User: The target is a DsrE family protein from Imperialibacter.

Target sequence: MEHRIVIQVEHYGSGLTARLADMQADLGAANIEVVLHGEAVRALIGDVQLPLVNSIIACQRALRSQQIDPEQLPAGVQVVPSGLAQIVRRQTEGWAYLKL

Starting antibody Fv: VH: EVQLQESGPSLVKPSQTLSLTCSVTGDSIDNYRRSWIRKFPGNKLEYMGYIVSDDWRYYHPSLKSRISITRDTSKNQYYLQLNSVTTEDTATYYCASNNLEVWGAGTTVTVSS VL: DIVLTQSPATLSVTPGDSVSLSCRASQSVNNNLHWYQQKSHESPRLLIKYASIRVSGIPSRFSGSGSGTDFTLSINSVETEDFGMYFCQQFYGKYVTFGGGTKLEIK

Expert: All structures and binding effects here are computed predictions, untested by experiment.

User: Numbering sequentially along the antibody's heavy (H:) and light (L:) chains, what do H:N31->D, H:R33->Q and L:N30->Y do?

Expert: Initially, H:N31 touches target V80, H:R33 hydrogen-bonds to target P74, V77 and Q78, and L:N30 grazes target D47 through Q49. The mutant ranks better and becomes the running best. H:D31 forms a salt bridge with target R89, H:Q33 bonds to the target's V79 backbone, and L:Y30 rests against target Q49, while H:Y32 loses its backbone bond to target V79. Charge pairing may help, but the mutations' contributions cannot be separated.

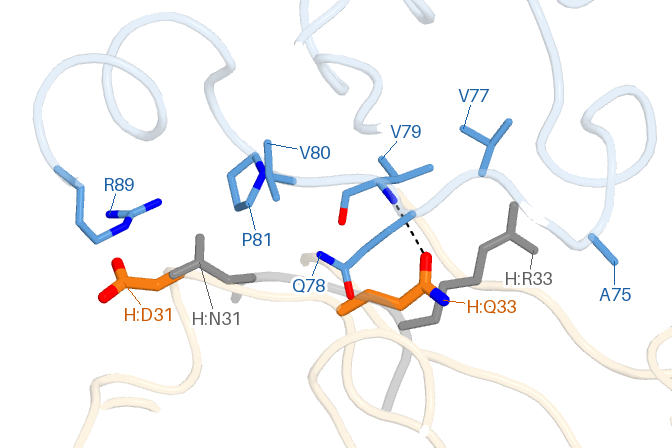
H:R33->Q and H:N31->D near target Q78, V79 and R89, with old side chains gray, new ones orange and target residues blue. These views use one predicted model apiece and draw its polar contacts as dashes; the discussion ignores those that don't recur across predictions.

User: What about H:Q33->V with H:R57->V?

Expert: H:Q33 contacts target Q78 and the V79 backbone; H:R57 only brushes target P70. This mutant ranks far worse and is dropped. No reliable binding pose emerges, though valine's inability to form a side-chain hydrogen bond at H:33 is a plausible cause.

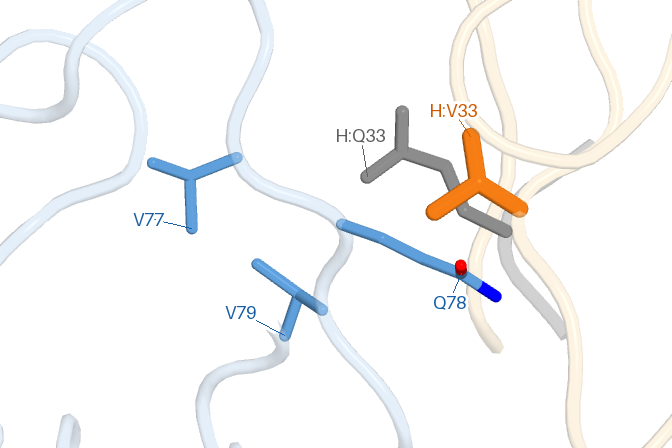
H:Q33->V beside target V77, Q78 and V79.

User: And H:D31->Y with H:N98->G?

Expert: H:D31 pairs with target R89, and H:N98 skims target Q78. Predicted affinity is about unchanged, so the running best stays. H:Y31 lies against target R89, while H:G98 remains marginal. Aromatic contact with arginine may substitute for the salt bridge.

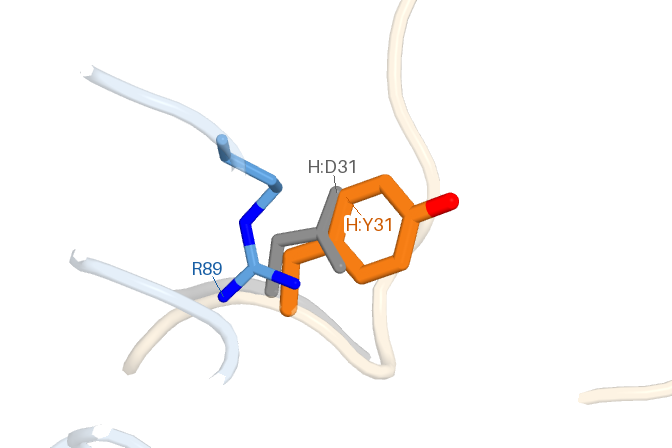
H:D31->Y beside target R89.

User: How do H:N99->Q and L:F91->L fare?

Expert: Through their backbones, H:N99 bonds to target Q78 and L:F91 to target G76; L:F91 also touches target A75. The mutant ranks about the same and is not kept. Those contacts persist, and H:Q99 adds a bond to the target's G76 backbone. Backbone-mediated contacts probably allow some freedom in side chain.

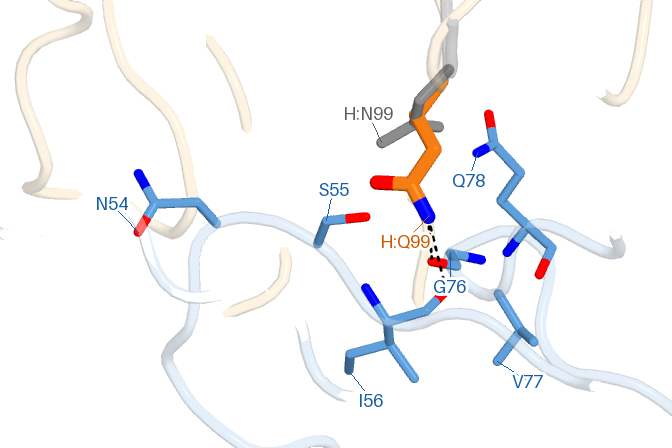
H:N99->Q near target G76, V77 and Q78.

User: What happens with L:Y50->M and L:V96->I?

Expert: L:Y50 sits against target V53, and L:V96 grazes target A75. The modelled interface holds level, leaving the running best in place. L:M50 reaches target L52 and V53, while L:I96 stays peripheral. This nonpolar patch seems to accept a flexible chain as readily as a ring.

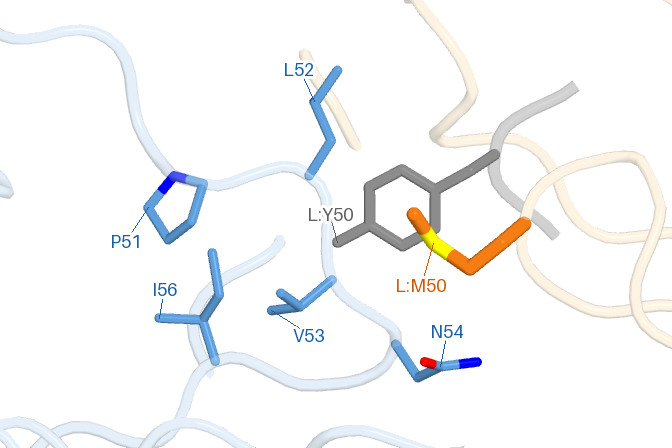
L:Y50->M near target L52, V53 and N54.

User: What of H:W56->Q with L:N31->V?

Expert: H:W56 spreads across target Q60, L63, R64, I68, D69, P70 and V79, while L:N31 touches target L52. By the model, this mutant is far less likely to bind, and it is discarded. Its placement is too uncertain to assign contacts. Glutamine probably cannot replace tryptophan's broad nonpolar surface, although the light-chain mutation may contribute.

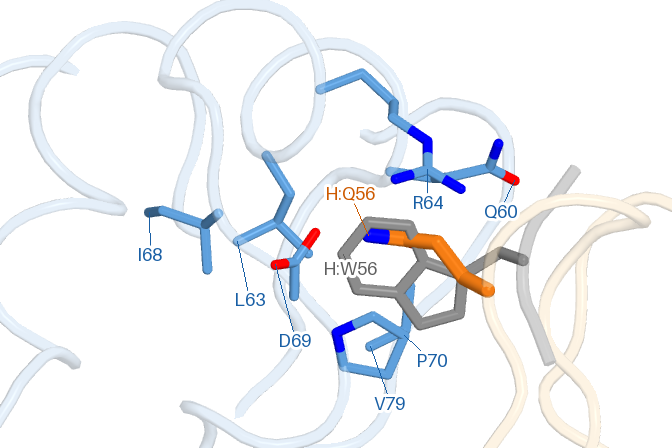
H:W56->Q, overlaid on the earlier pose, amid target Q60, L63, R64 and P70.

User: And H:Y32->G, H:V52->R and L:Y50->Q together?

Expert: H:Y32 lightly touches target V79, V80, Q86 and R89; H:V52 nestles against target V79 through P81; L:Y50 meets target V53. Predicted affinity decreases sharply, so none is kept. There is no dependable pose to inspect. A long, charged arginine may fit poorly against that hydrophobic stretch, and removing the aromatic rings could also matter.

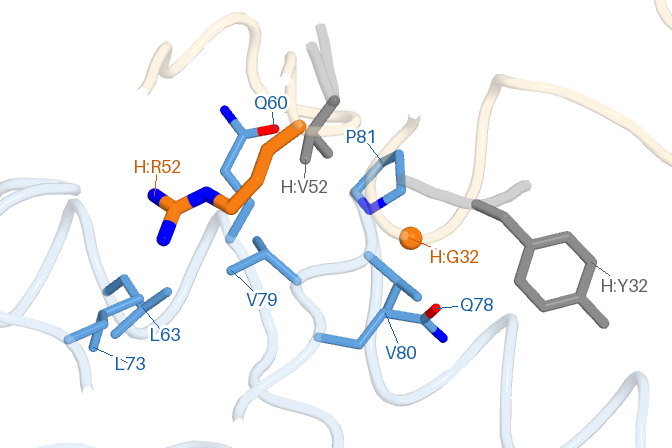
H:V52->R and H:Y32->G, overlaid on the earlier pose, near target V79, V80 and P81.

User: What do H:Y50->W, H:R57->K and L:I53->L do?

Expert: The old contacts are all faint: H:Y50 with target P70, L73 and V79, H:R57 with target P70, and L:I53 with target N54. The ranking hardly moves, and the running best stands. H:W50 settles against target P70 and V79, L:L53 meets target L52, and H:K57 stays marginal. H:V52 loses target V80 and H:W56 trades target I68 for L73, so gains and losses may cancel.

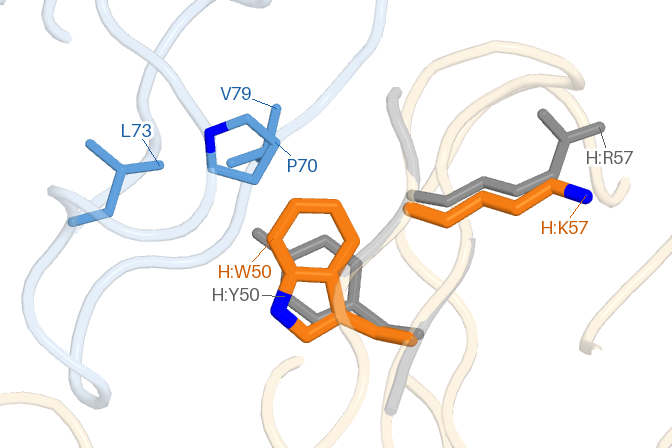
H:Y50->W and H:R57->K near target P70, L73 and V79.

User: How about L:F91->W with L:V96->T?

Expert: L:F91 covers target A75 and G76, bonding to the latter's backbone, and L:V96 brushes target A75. The pair is predicted to destabilize the complex and is set aside. The backbone bond shifts to target A75, which L:T96 now contacts, and H:Q33 loses its bond to target V79. The bulkier ring may nudge the antibody out of register.

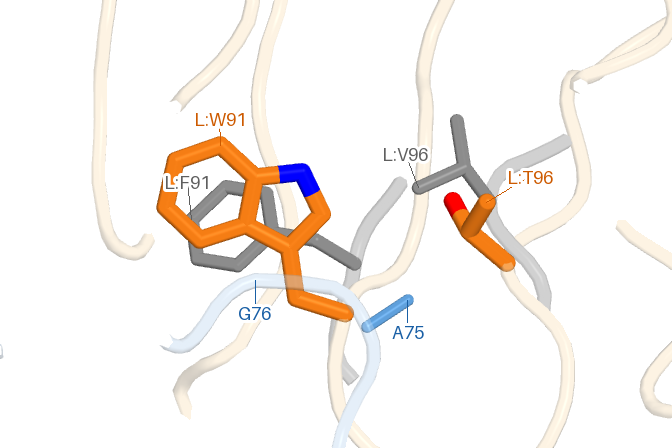
L:F91->W and L:V96->T beside target A75 and G76.

User: And H:Y32->L with H:R57->K?

Expert: H:Y32 skirts target V79, V80, Q86 and R89, and H:R57 grazes target P70. The mutant ranks worse, so the running best remains. Both new residues make only glancing contacts, which do not explain the result. H:R57->K also appears in a neutral mutant, tentatively implicating the lost tyrosine.

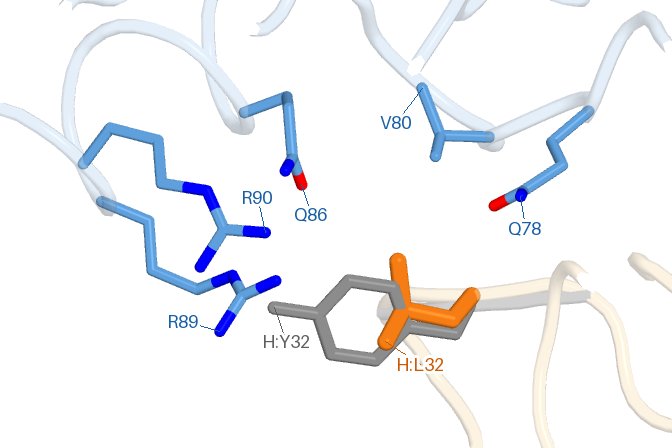
H:Y32->L near target V80, Q86 and R89.

User: What comes of H:N98->Q and L:N32->F?

Expert: H:N98 scarcely reaches target Q78, and L:N32 has no consistent target contact. Predicted affinity increases, making this the running best. L:F32 lies against target L50, L52 and I56, while H:Q98 contacts target Q78 and H:Q33 gains a hydrogen bond to it. Covering a hydrophobic patch with a ring is a likely benefit, though neither mutation is tested alone.

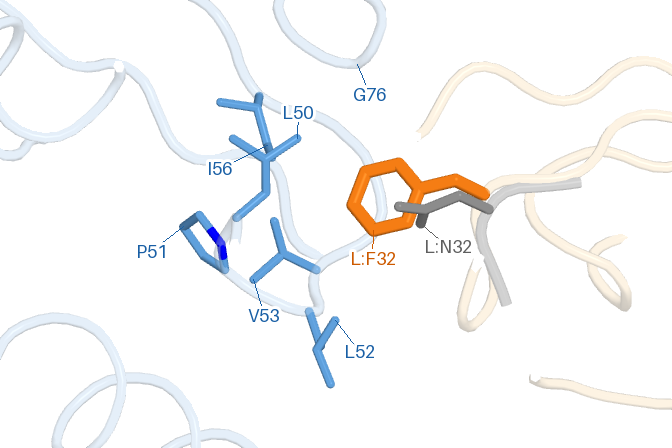
L:N32->F near target L50, L52 and I56, with the earlier antibody overlaid on the new pose.

User: What about L:I53->Y, L:Y92->F and L:G93->S?

Expert: L:I53 touches target N54, L:Y92 skims target V48 through L50 plus P74 and A75, and L:G93 shares a backbone bond with target A75. The modelled interface deteriorates, and the mutant is dropped. L:Y53 bonds to target E2 and touches target N31, L:S93 keeps the backbone bond, and L:F92 brushes only target P74 and A75. Losing touch with the target's V48 loop might outweigh the additions.

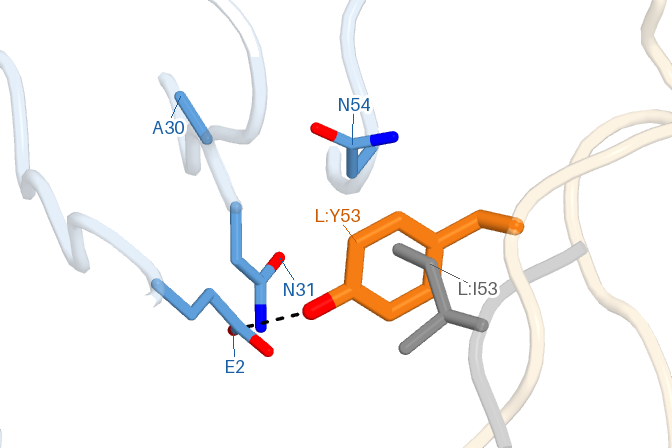
L:I53->Y near target E2, N31 and N54.

User: How do H:R34->W and L:F91->N fare?

Expert: H:R34 has no lasting target contact, while L:F91 rests on target A75 and G76. Together the mutations are predicted to stabilize the complex, and the mutant becomes the running best. H:W34 also lacks stable contact, and L:N91 preserves the old contacts, including the backbone bond to target G76. Contacts leave the gain unexplained; an effect on the antibody's own loops is possible.

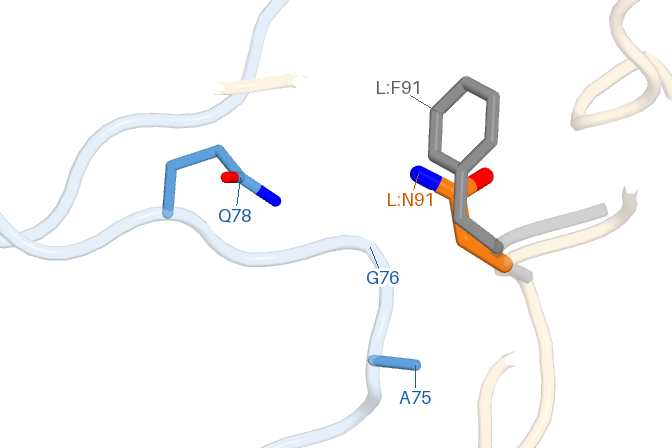
L:F91->N near target A75, G76 and Q78.

User: And H:Q98->T with L:F32->M?

Expert: H:Q98 leans on target Q78, and L:F32 on target L50 and I56. The model finds this mutant less likely to bind, so neither mutation carries forward. H:T98 keeps target Q78, but L:M32 exchanges target I56 for G76, and L:Y92 loses target L50. A rigid ring may fill this hydrophobic patch better than methionine.

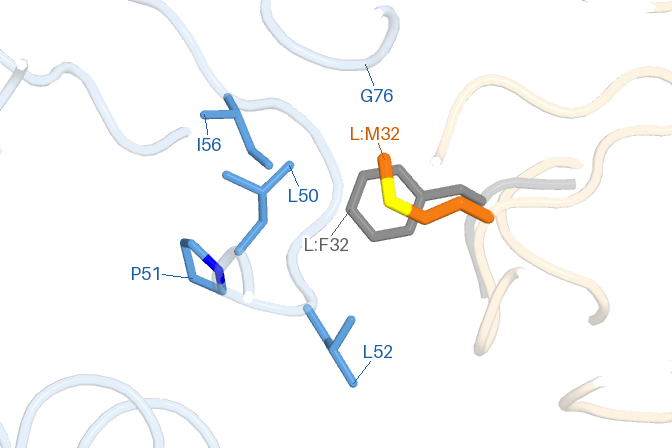
L:F32->M near target L50, I56 and G76.

User: What do H:D30->S, H:S53->N and L:V96->H do?

Expert: H:D30 grazes target P81, H:S53 hydrogen-bonds to target Q60, and L:V96 brushes target A75. Predicted affinity stays about level, and the running best is retained. H:N53 keeps the bond, H:S30 remains peripheral, and L:H96 contacts target A75 more fully. Either small polar residue appears to suit target Q60.

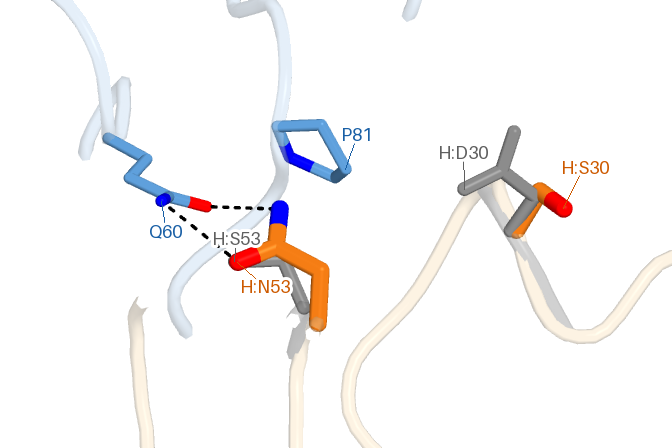
H:S53->N and H:D30->S near target Q60 and P81.

User: Which design is best overall?

Expert: It carries H:N31->D, H:R33->Q, H:R34->W, H:N98->Q, L:N30->Y, L:N32->F and L:F91->N. It ranks far better than the start, with a confidently predicted interface.

Its sequence: VH: EVQLQESGPSLVKPSQTLSLTCSVTGDSIDDYQWSWIRKFPGNKLEYMGYIVSDDWRYYHPSLKSRISITRDTSKNQYYLQLNSVTTEDTATYYCASQNLEVWGAGTTVTVSS VL: DIVLTQSPATLSVTPGDSVSLSCRASQSVYNFLHWYQQKSHESPRLLIKYASIRVSGIPSRFSGSGSGTDFTLSINSVETEDFGMYFCQQNYGKYVTFGGGTKLEIK

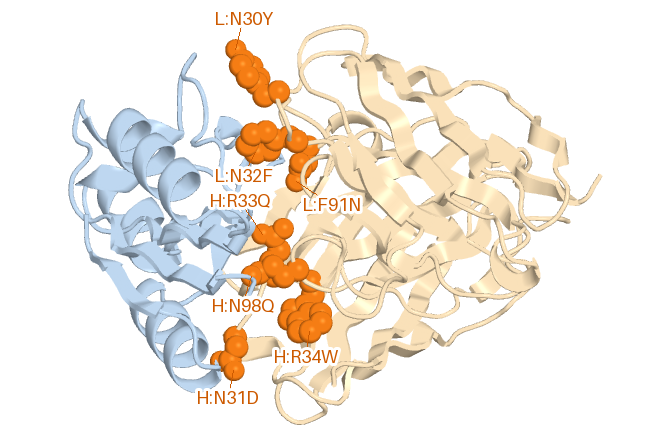
The whole complex, with the target pale blue, the antibody pale orange and side chains differing from the start as orange spheres.

User: What does this target want from a binder?

Expert: The predictions favor nonpolar cover: tryptophan at H:56 against target L63 and P70, compact valine at H:52 against target V79 through P81, and phenylalanine at L:32 against target L50 and I56. Around these they favor polar partners: glutamine at H:33 and H:98 near target Q78, serine or asparagine at H:53 for target Q60, and aspartate, or possibly tyrosine, at H:31 for target R89. The backbones of L:91 and L:93 hold target G76 and A75.

Because mutations come in groups, individual preferences remain inferences. The predictions argue against replacing H:W56 with a smaller polar residue, putting arginine at H:52 or valine at H:33, removing the rings at H:32 or L:32, and enlarging L:91 to tryptophan.